# Fitting a Nanobody to a Helix and a Strand Edge

A site that joins a helix to a strand edge poses a double chemical problem: polar groups need hydrogen-bond partners when water is displaced, while the nonpolar side chains between them need closely fitting cover. Here the site belonged to a DUF3906 family protein from Paenibacillaceae, and the binder was a 126-residue nanobody. All structures and binding outcomes were computed, not measured.

Target sequence: MFLYKIELQLPEGKQAHLIVLAATDEKAFSYVESHVQRHYLHMPELQSIAIVEKKRTDPGSGYLIEG

Starting nanobody: QVQLQESGGGLVQPGSSLRLSCAASGFNFDDHAMHWVRQAPGKGPEWVSIIFQWGLLKNYATSVKGRFSISRDNPSKTLYLQMNSLRPEDSAVYYCARGSGLIIPLNGSLSAFDYRGQGTQVTVSS

Predicted complex (target, then binder):
């Protein structure tokens, strides 16, 4: 089981990041649609979707996100 | 063995419609984004469309947007391309392709897939 950080490129140079647990890269990608659908009122026009970080899930695993 | 088999091509007149199918086997179809790619004689391949695993995220090349519709049926492991208002410039061999890699561009990339089928010929002429 891995902790993924997925970067979504949105129109006008905007970005969003999705953090998800998944067993494989393919499964991680398969979870993007539901998270995007639930977060936005309308399905946004994504420019790209990329796995930018992946790590094993151990106690203390996480990502620092600058805001 | 990864296997992709396209069908539904043919010879049609301009303005006609065709529906292409792609039967997938030998891998977990549900776990992959899928693409359509086409190649006209003497030209390089051209990305046509992508659909994500659950059909909620889709995109098209600007040359086909509004005329083509991609869909998938995960229970039957089948990918589709509905092609409406066909033009002579749509004539090509059409391939389905399995998405792969760490980056999935939704504005088209010929490097975002690892397998494709043998193709189905679409010819649009008067």

Residues are numbered sequentially along each chain, without an antibody numbering scheme. Each step made substitutions in the current lead, the best binder so far, within its binding loops CDR1, CDR2 and CDR3.

## CDR3 and the strand edge

Step 1 changed Leu106 to Phe. The leucine had lain against target Leu46, Gln47, Ser48 and Ile49, sharing a backbone hydrogen bond with Gln47. The predicted grip tightened, and the variant became the current lead. Phe106 kept that bond and touched Gln47 and Ile49, while binder Asp31 and Gln53 reached target Glu26, and binder Phe52 met target Phe29. The ring may have settled the other loops against the helix.

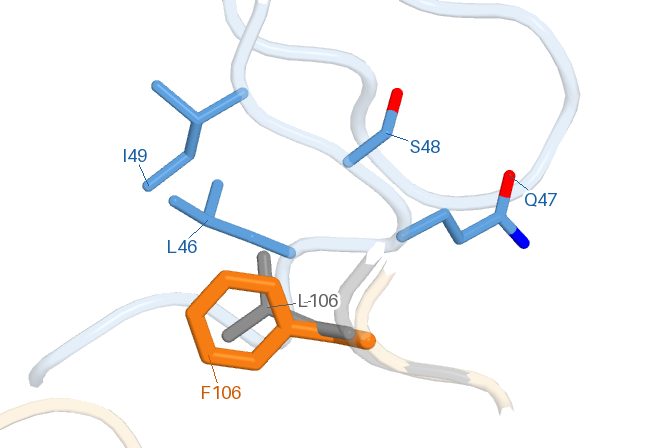
Leu106 to Phe, with the old side chain gray, the new one orange, and target Leu46, Gln47, Ser48 and Ile49 blue. Throughout, dashed lines are the polar contacts of just the one model drawn; only those that persist from model to model count as bonds in the text.

Step 2 changed Ile103, which rested on target Ala50, to Thr. With threonine in place, modelled binding was weaker than for the current lead. The Ala50 contact remained, but binder Gln53 lost its hydrogen bond to the backbone of target Glu26. A smaller, more polar side chain probably covered alanine's methyl group less well.

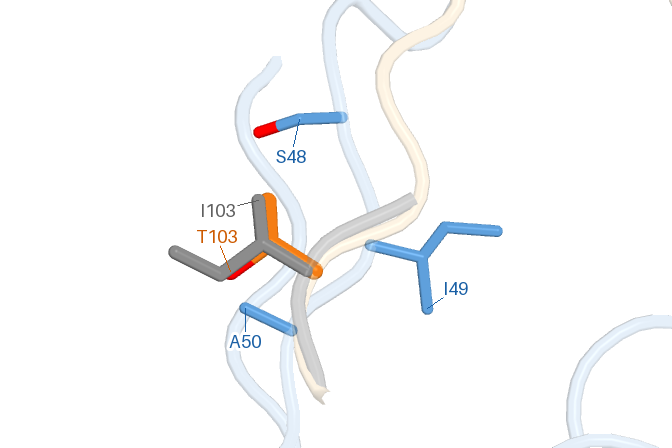
Ile103 to Thr beside target Ser48, Ile49 and Ala50.

## Contacts across helix and strand

Step 3 combined Trp54 to Leu with Leu102 to Gly. Trp54 had hydrogen-bonded to target Ser30 and Glu33, while Leu102 touched target Ile51 and paired with its backbone. The variant showed a large loss of predicted affinity and could not be placed reliably on the target. Either the missing indole or a more flexible CDR3 could have been responsible.

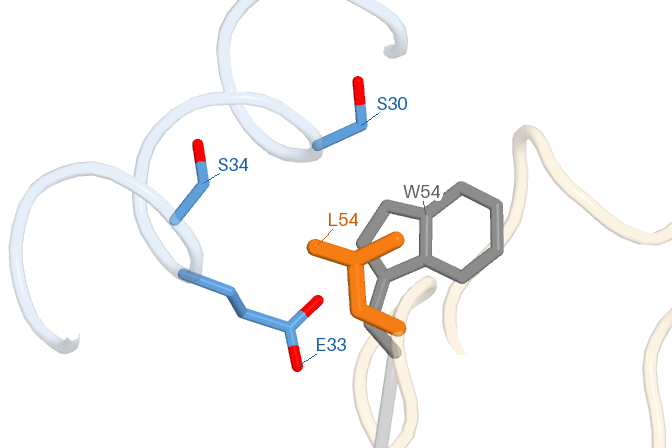
Trp54 to Leu beside target Ser30, Glu33 and Ser34.

Step 4 changed Asp31 to Gly, removing a side chain that touched target Glu26 and formed a salt bridge with target Lys27. The computed interaction was essentially undisturbed, and the substitution was not kept. Gly31 only grazed Glu26, but binder Asn28 and His32 gained hydrogen bonds to it, and binder Phe52 reached target Val32, perhaps compensating.

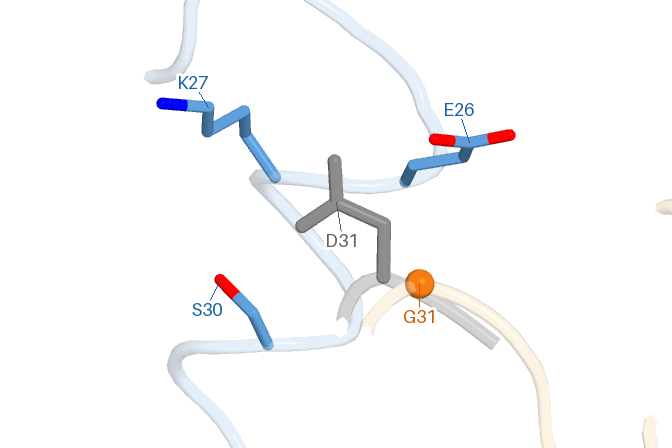
Asp31 to Gly beside target Glu26, Lys27 and Ser30.

Step 5 altered the binder by Asp31 to Ser and Phe106 to Leu, at contacts with target Glu26 and Lys27 and with target Gln47 and Ile49, respectively. Its predicted grip loosened greatly. Ser31 scarcely reached Glu26, Leu106 resumed its original contacts, and CDR2 lost contacts with target Glu26 and Phe29. Undoing step 1 probably contributed, although serine's share was not isolated.

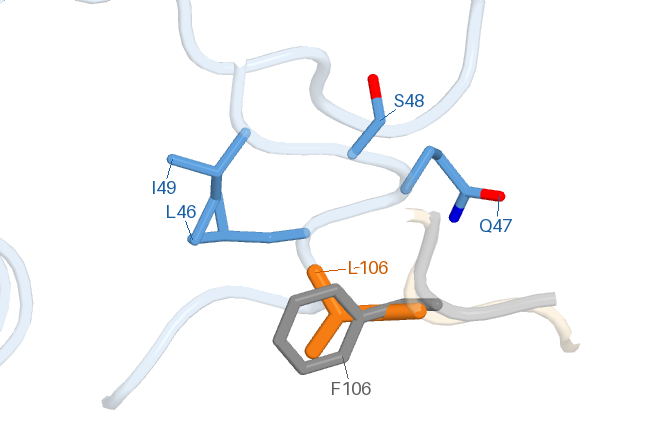
Phe106 to Leu beside target Leu46 through Ile49.

Step 6 paired Leu57 to Met with Ile104 to Arg. Leu57 had contacted target Glu33, Met43 and Leu46; Ile104 had covered target Phe29 and paired with the backbone of target Ile49. With both in place, predicted binding was far weaker, and no dependable arrangement emerged. Burying arginine's charge against an aromatic residue was a plausible cause, but methionine may also have mattered.

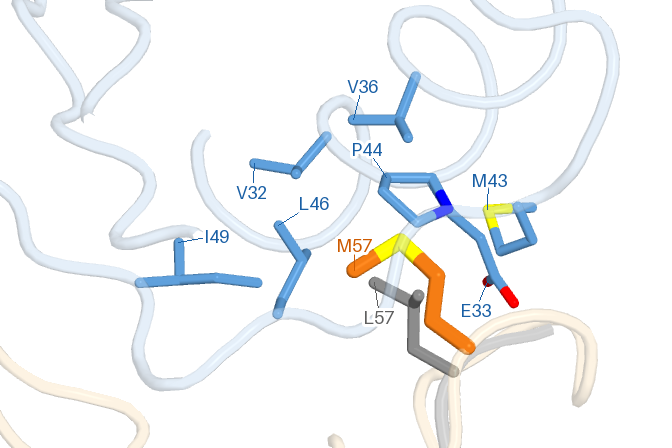
Leu57 to Met among target Glu33, Val36, Met43 and Leu46.

Step 7 combined Asp31 to Gly with Leu110 to Gly. Asp31 had touched target Glu26 and Lys27, whereas Leu110 had no persistent target partner. The variant gained predicted affinity and became the current lead. Gly31 brushed Glu26, and Gly110 made no lasting contact. Because Gly31 alone had been neutral, the gain pointed to Gly110, by itself or in combination, although the contacts did not explain it.

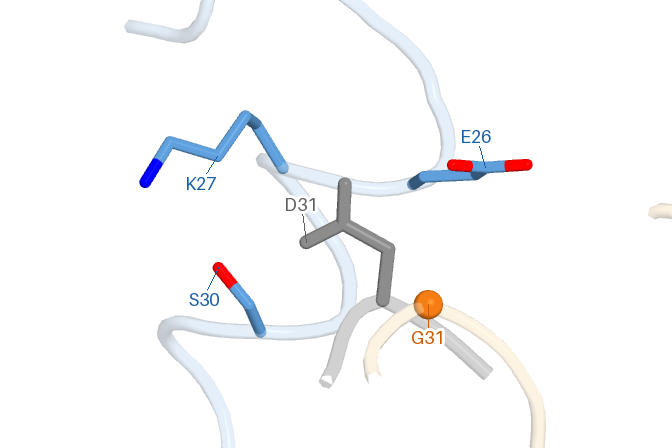
Asp31 to Gly near target Glu26, Lys27 and Ser30.

## CDR2 and its neighbours

Step 8 changed Gln53 to Leu. The glutamine had touched target Phe29 and hydrogen-bonded to target Glu26 and Glu33. The substitution reinforced the modelled interaction and was carried forward. Leu53 gave up the Glu26 bond, kept its backbone bond to Glu33, and lay against target Phe29 and Ser30, while binder Phe52 gained target Val32. Nonpolar cover apparently outweighed the lost hydrogen bond.

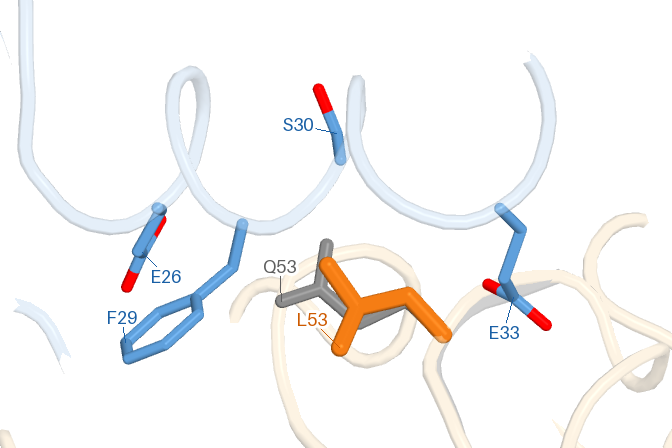
Gln53 to Leu beside target Glu26, Phe29, Ser30 and Glu33.

Step 9 altered the binder by Phe52 to Leu and Phe106 to Leu. Phe52 had spanned target Phe29, Val32, Glu33 and Ile49, and Phe106 had touched target Leu46, Gln47 and Ile49. The predicted grip slackened sharply. Leu106 still lined the strand, but Leu52 missed Phe29 and Val32. Both smaller side chains may have contributed.

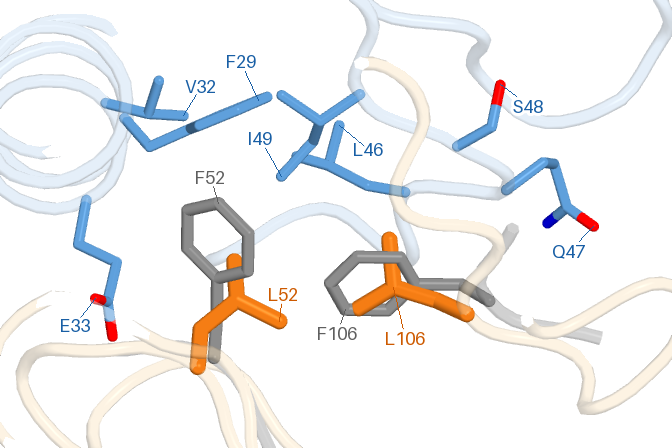
Phe52 to Leu and Phe106 to Leu near target Phe29, Val32, Glu33 and Leu46 through Ile49.

Step 10 changed Gly55, whose backbone hydrogen-bonded to target Glu33, to Leu. With leucine there, computed binding was far weaker. That bond survived, and binder Leu56 gained target Gln37 and Met43. However, binder Phe52 and Leu53 lost their hold on Glu33, and binder Trp54 lost its bond to target Ser30. Glycine permits backbone angles that strain other residues, so leucine probably distorted the turn.

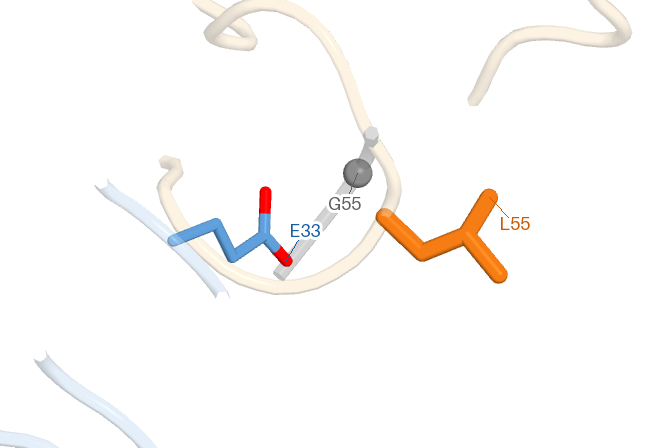
Gly55 to Leu beside target Glu33.

Step 11 combined Gly31 to Lys, at the edge of target Glu26, with Phe52 to Lys, amid target Phe29, Val32, Glu33 and Ile49. Predicted affinity fell steeply, leaving the bound position uncertain. Despite the nearby glutamates, Lys52 probably put a charge in largely nonpolar surroundings, though neither lysine was tested alone.

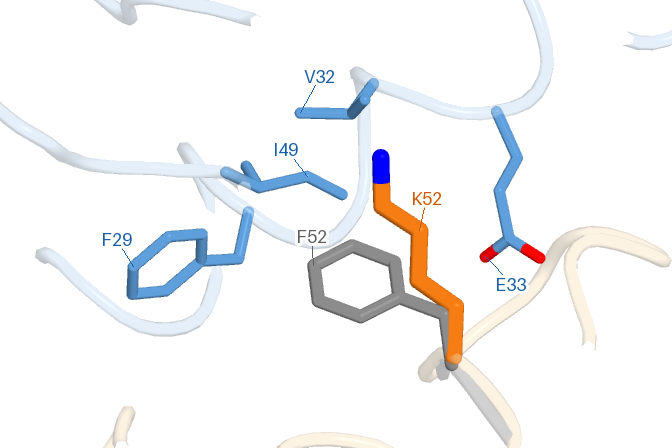
Phe52 to Lys, overlaid on the earlier design's pose, with target Phe29, Val32, Glu33 and Ile49.

## The strand and adjoining loop

Step 12 changed Ile103, the partner of target Ala50, to Leu. The exchange left the predicted interaction about as strong and was not adopted. Leu103 still covered Ala50, and binder Trp54 picked up target Ser34. Together with step 2, this suggested that nonpolar bulk mattered more here than branching.

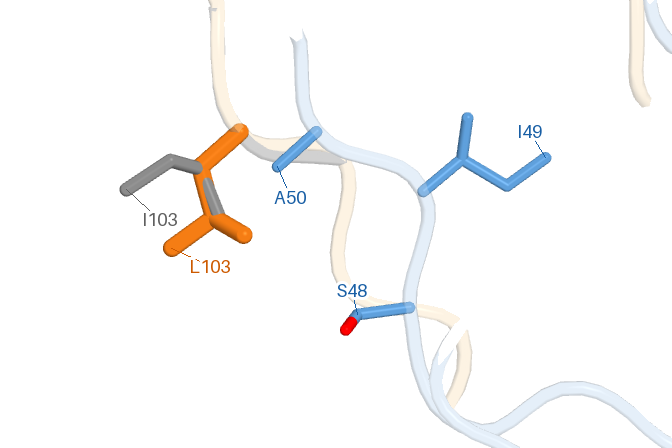
Ile103 to Leu beside target Ser48, Ile49 and Ala50.

Step 13 introduced Leu57 to Lys and Ile103 to Asp. Leu57 had rested on target Glu33, Met43 and Leu46, and Ile103 on target Ala50. The modelled grip loosened greatly, with no trustworthy placement of the binder. Stripping water from either new charge could have been costly; their effects were not separated.

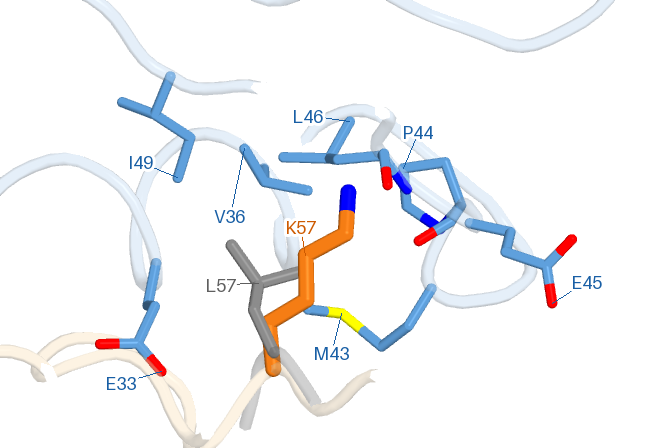
Leu57 to Lys, overlaid on the earlier design's pose, near target Glu33, Met43, Glu45 and Leu46.

## The helix face and its rim

Step 14 changed only Phe52 to Leu, removing the ring from target Phe29, Val32, Glu33 and Ile49. With this substitution, predicted binding was far weaker. Leu52 retained only Glu33 and Ile49, suggesting that the ring was needed to fill the space between helix and strand. This change alone could have explained a large loss in step 9.

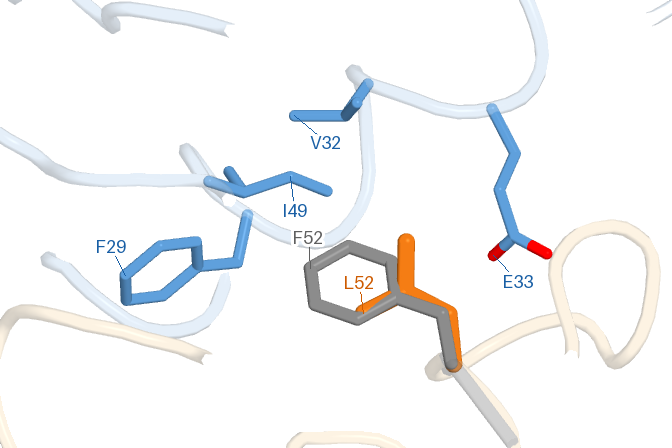
Phe52 to Leu among target Phe29, Val32, Glu33 and Ile49.

Step 15 changed Leu53, which touched target Phe29 and Ser30 and bonded to target Glu33, to Met. The variant lost predicted affinity. Met53 kept the same partners, and binder His32 settled against target Glu26, so the contacts offered no clear explanation. Methionine's more flexible chain may have cost more to immobilize.

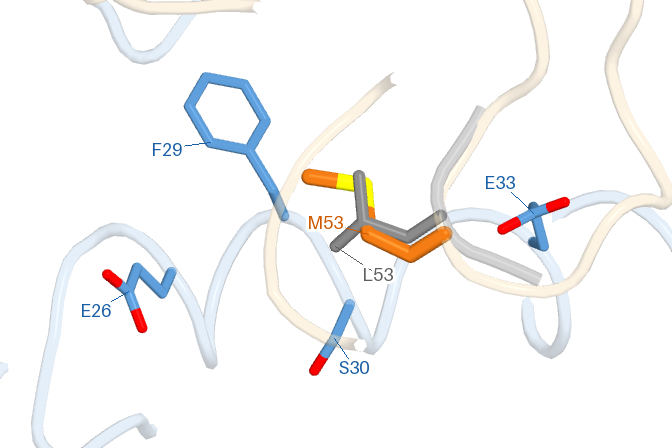
Leu53 to Met beside target Glu26, Phe29, Ser30 and Glu33.

Step 16 changed His32, which hydrogen-bonded to target Glu26, to Arg. The computed interaction was little affected, and the current lead stood. Arg32 formed a salt bridge with Glu26, but competition from water may have cancelled any advantage.

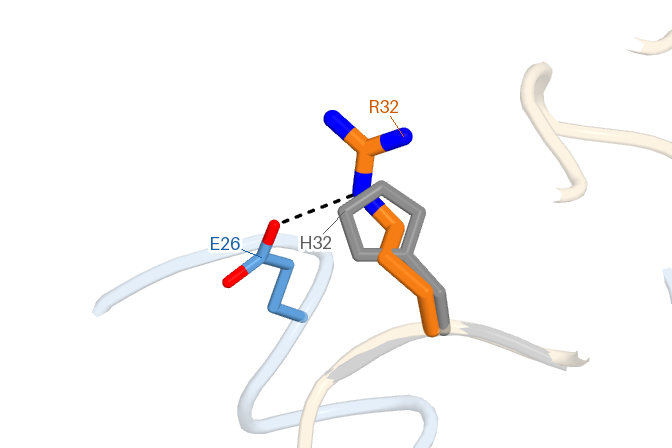
His32 to Arg beside target Glu26.

## The whole interface

The best design came from step 8 and carried Asp31 to Gly, Gln53 to Leu, Leu106 to Phe and Leu110 to Gly. Its interface was modelled with confidence, and its predicted binding far exceeded that of the start.

Final nanobody: QVQLQESGGGLVQPGSSLRLSCAASGFNFDGHAMHWVRQAPGKGPEWVSIIFLWGLLKNYATSVKGRFSISRDNPSKTLYLQMNSLRPEDSAVYYCARGSGLIIPFNGSGSAFDYRGQGTQVTVSS

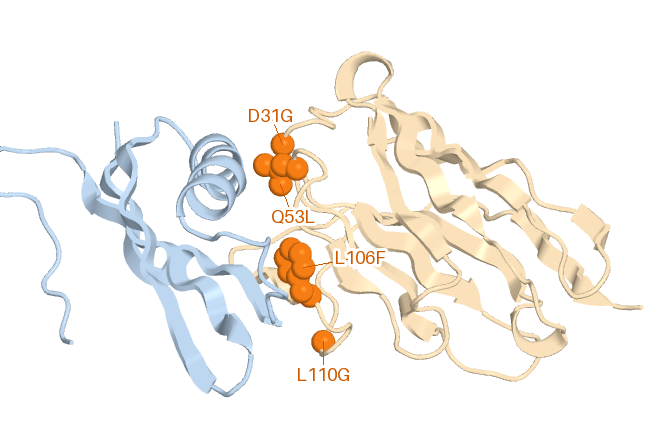
The final complex, with the target pale blue, the binder pale orange, and side chains that differ from the start as orange spheres.

At the helix, the predictions favored aromatic Phe52 spanning target Phe29, Val32 and Ile49, and leucine over glutamine or methionine at binder position 53. They also favored Gly55 within the stretch, binder residues 53 to 57, whose backbone held target Glu33. Binder Trp54 and Leu57 added packing, although neither was varied alone.

Along the strand, binder residues 102, 104 and 106 paired backbones with target Ile51, Ile49 and Gln47. The predictions favored nonpolar side chains here, particularly Phe at 106 and Ile or Leu at 103. Salt bridges from binder positions 31 and 32 brought no evident predicted benefit. The changes to avoid were shrinking Phe52, adding bulk at Gly55, making position 103 polar and, on the evidence of paired substitutions, placing charges at the nonpolar contacts.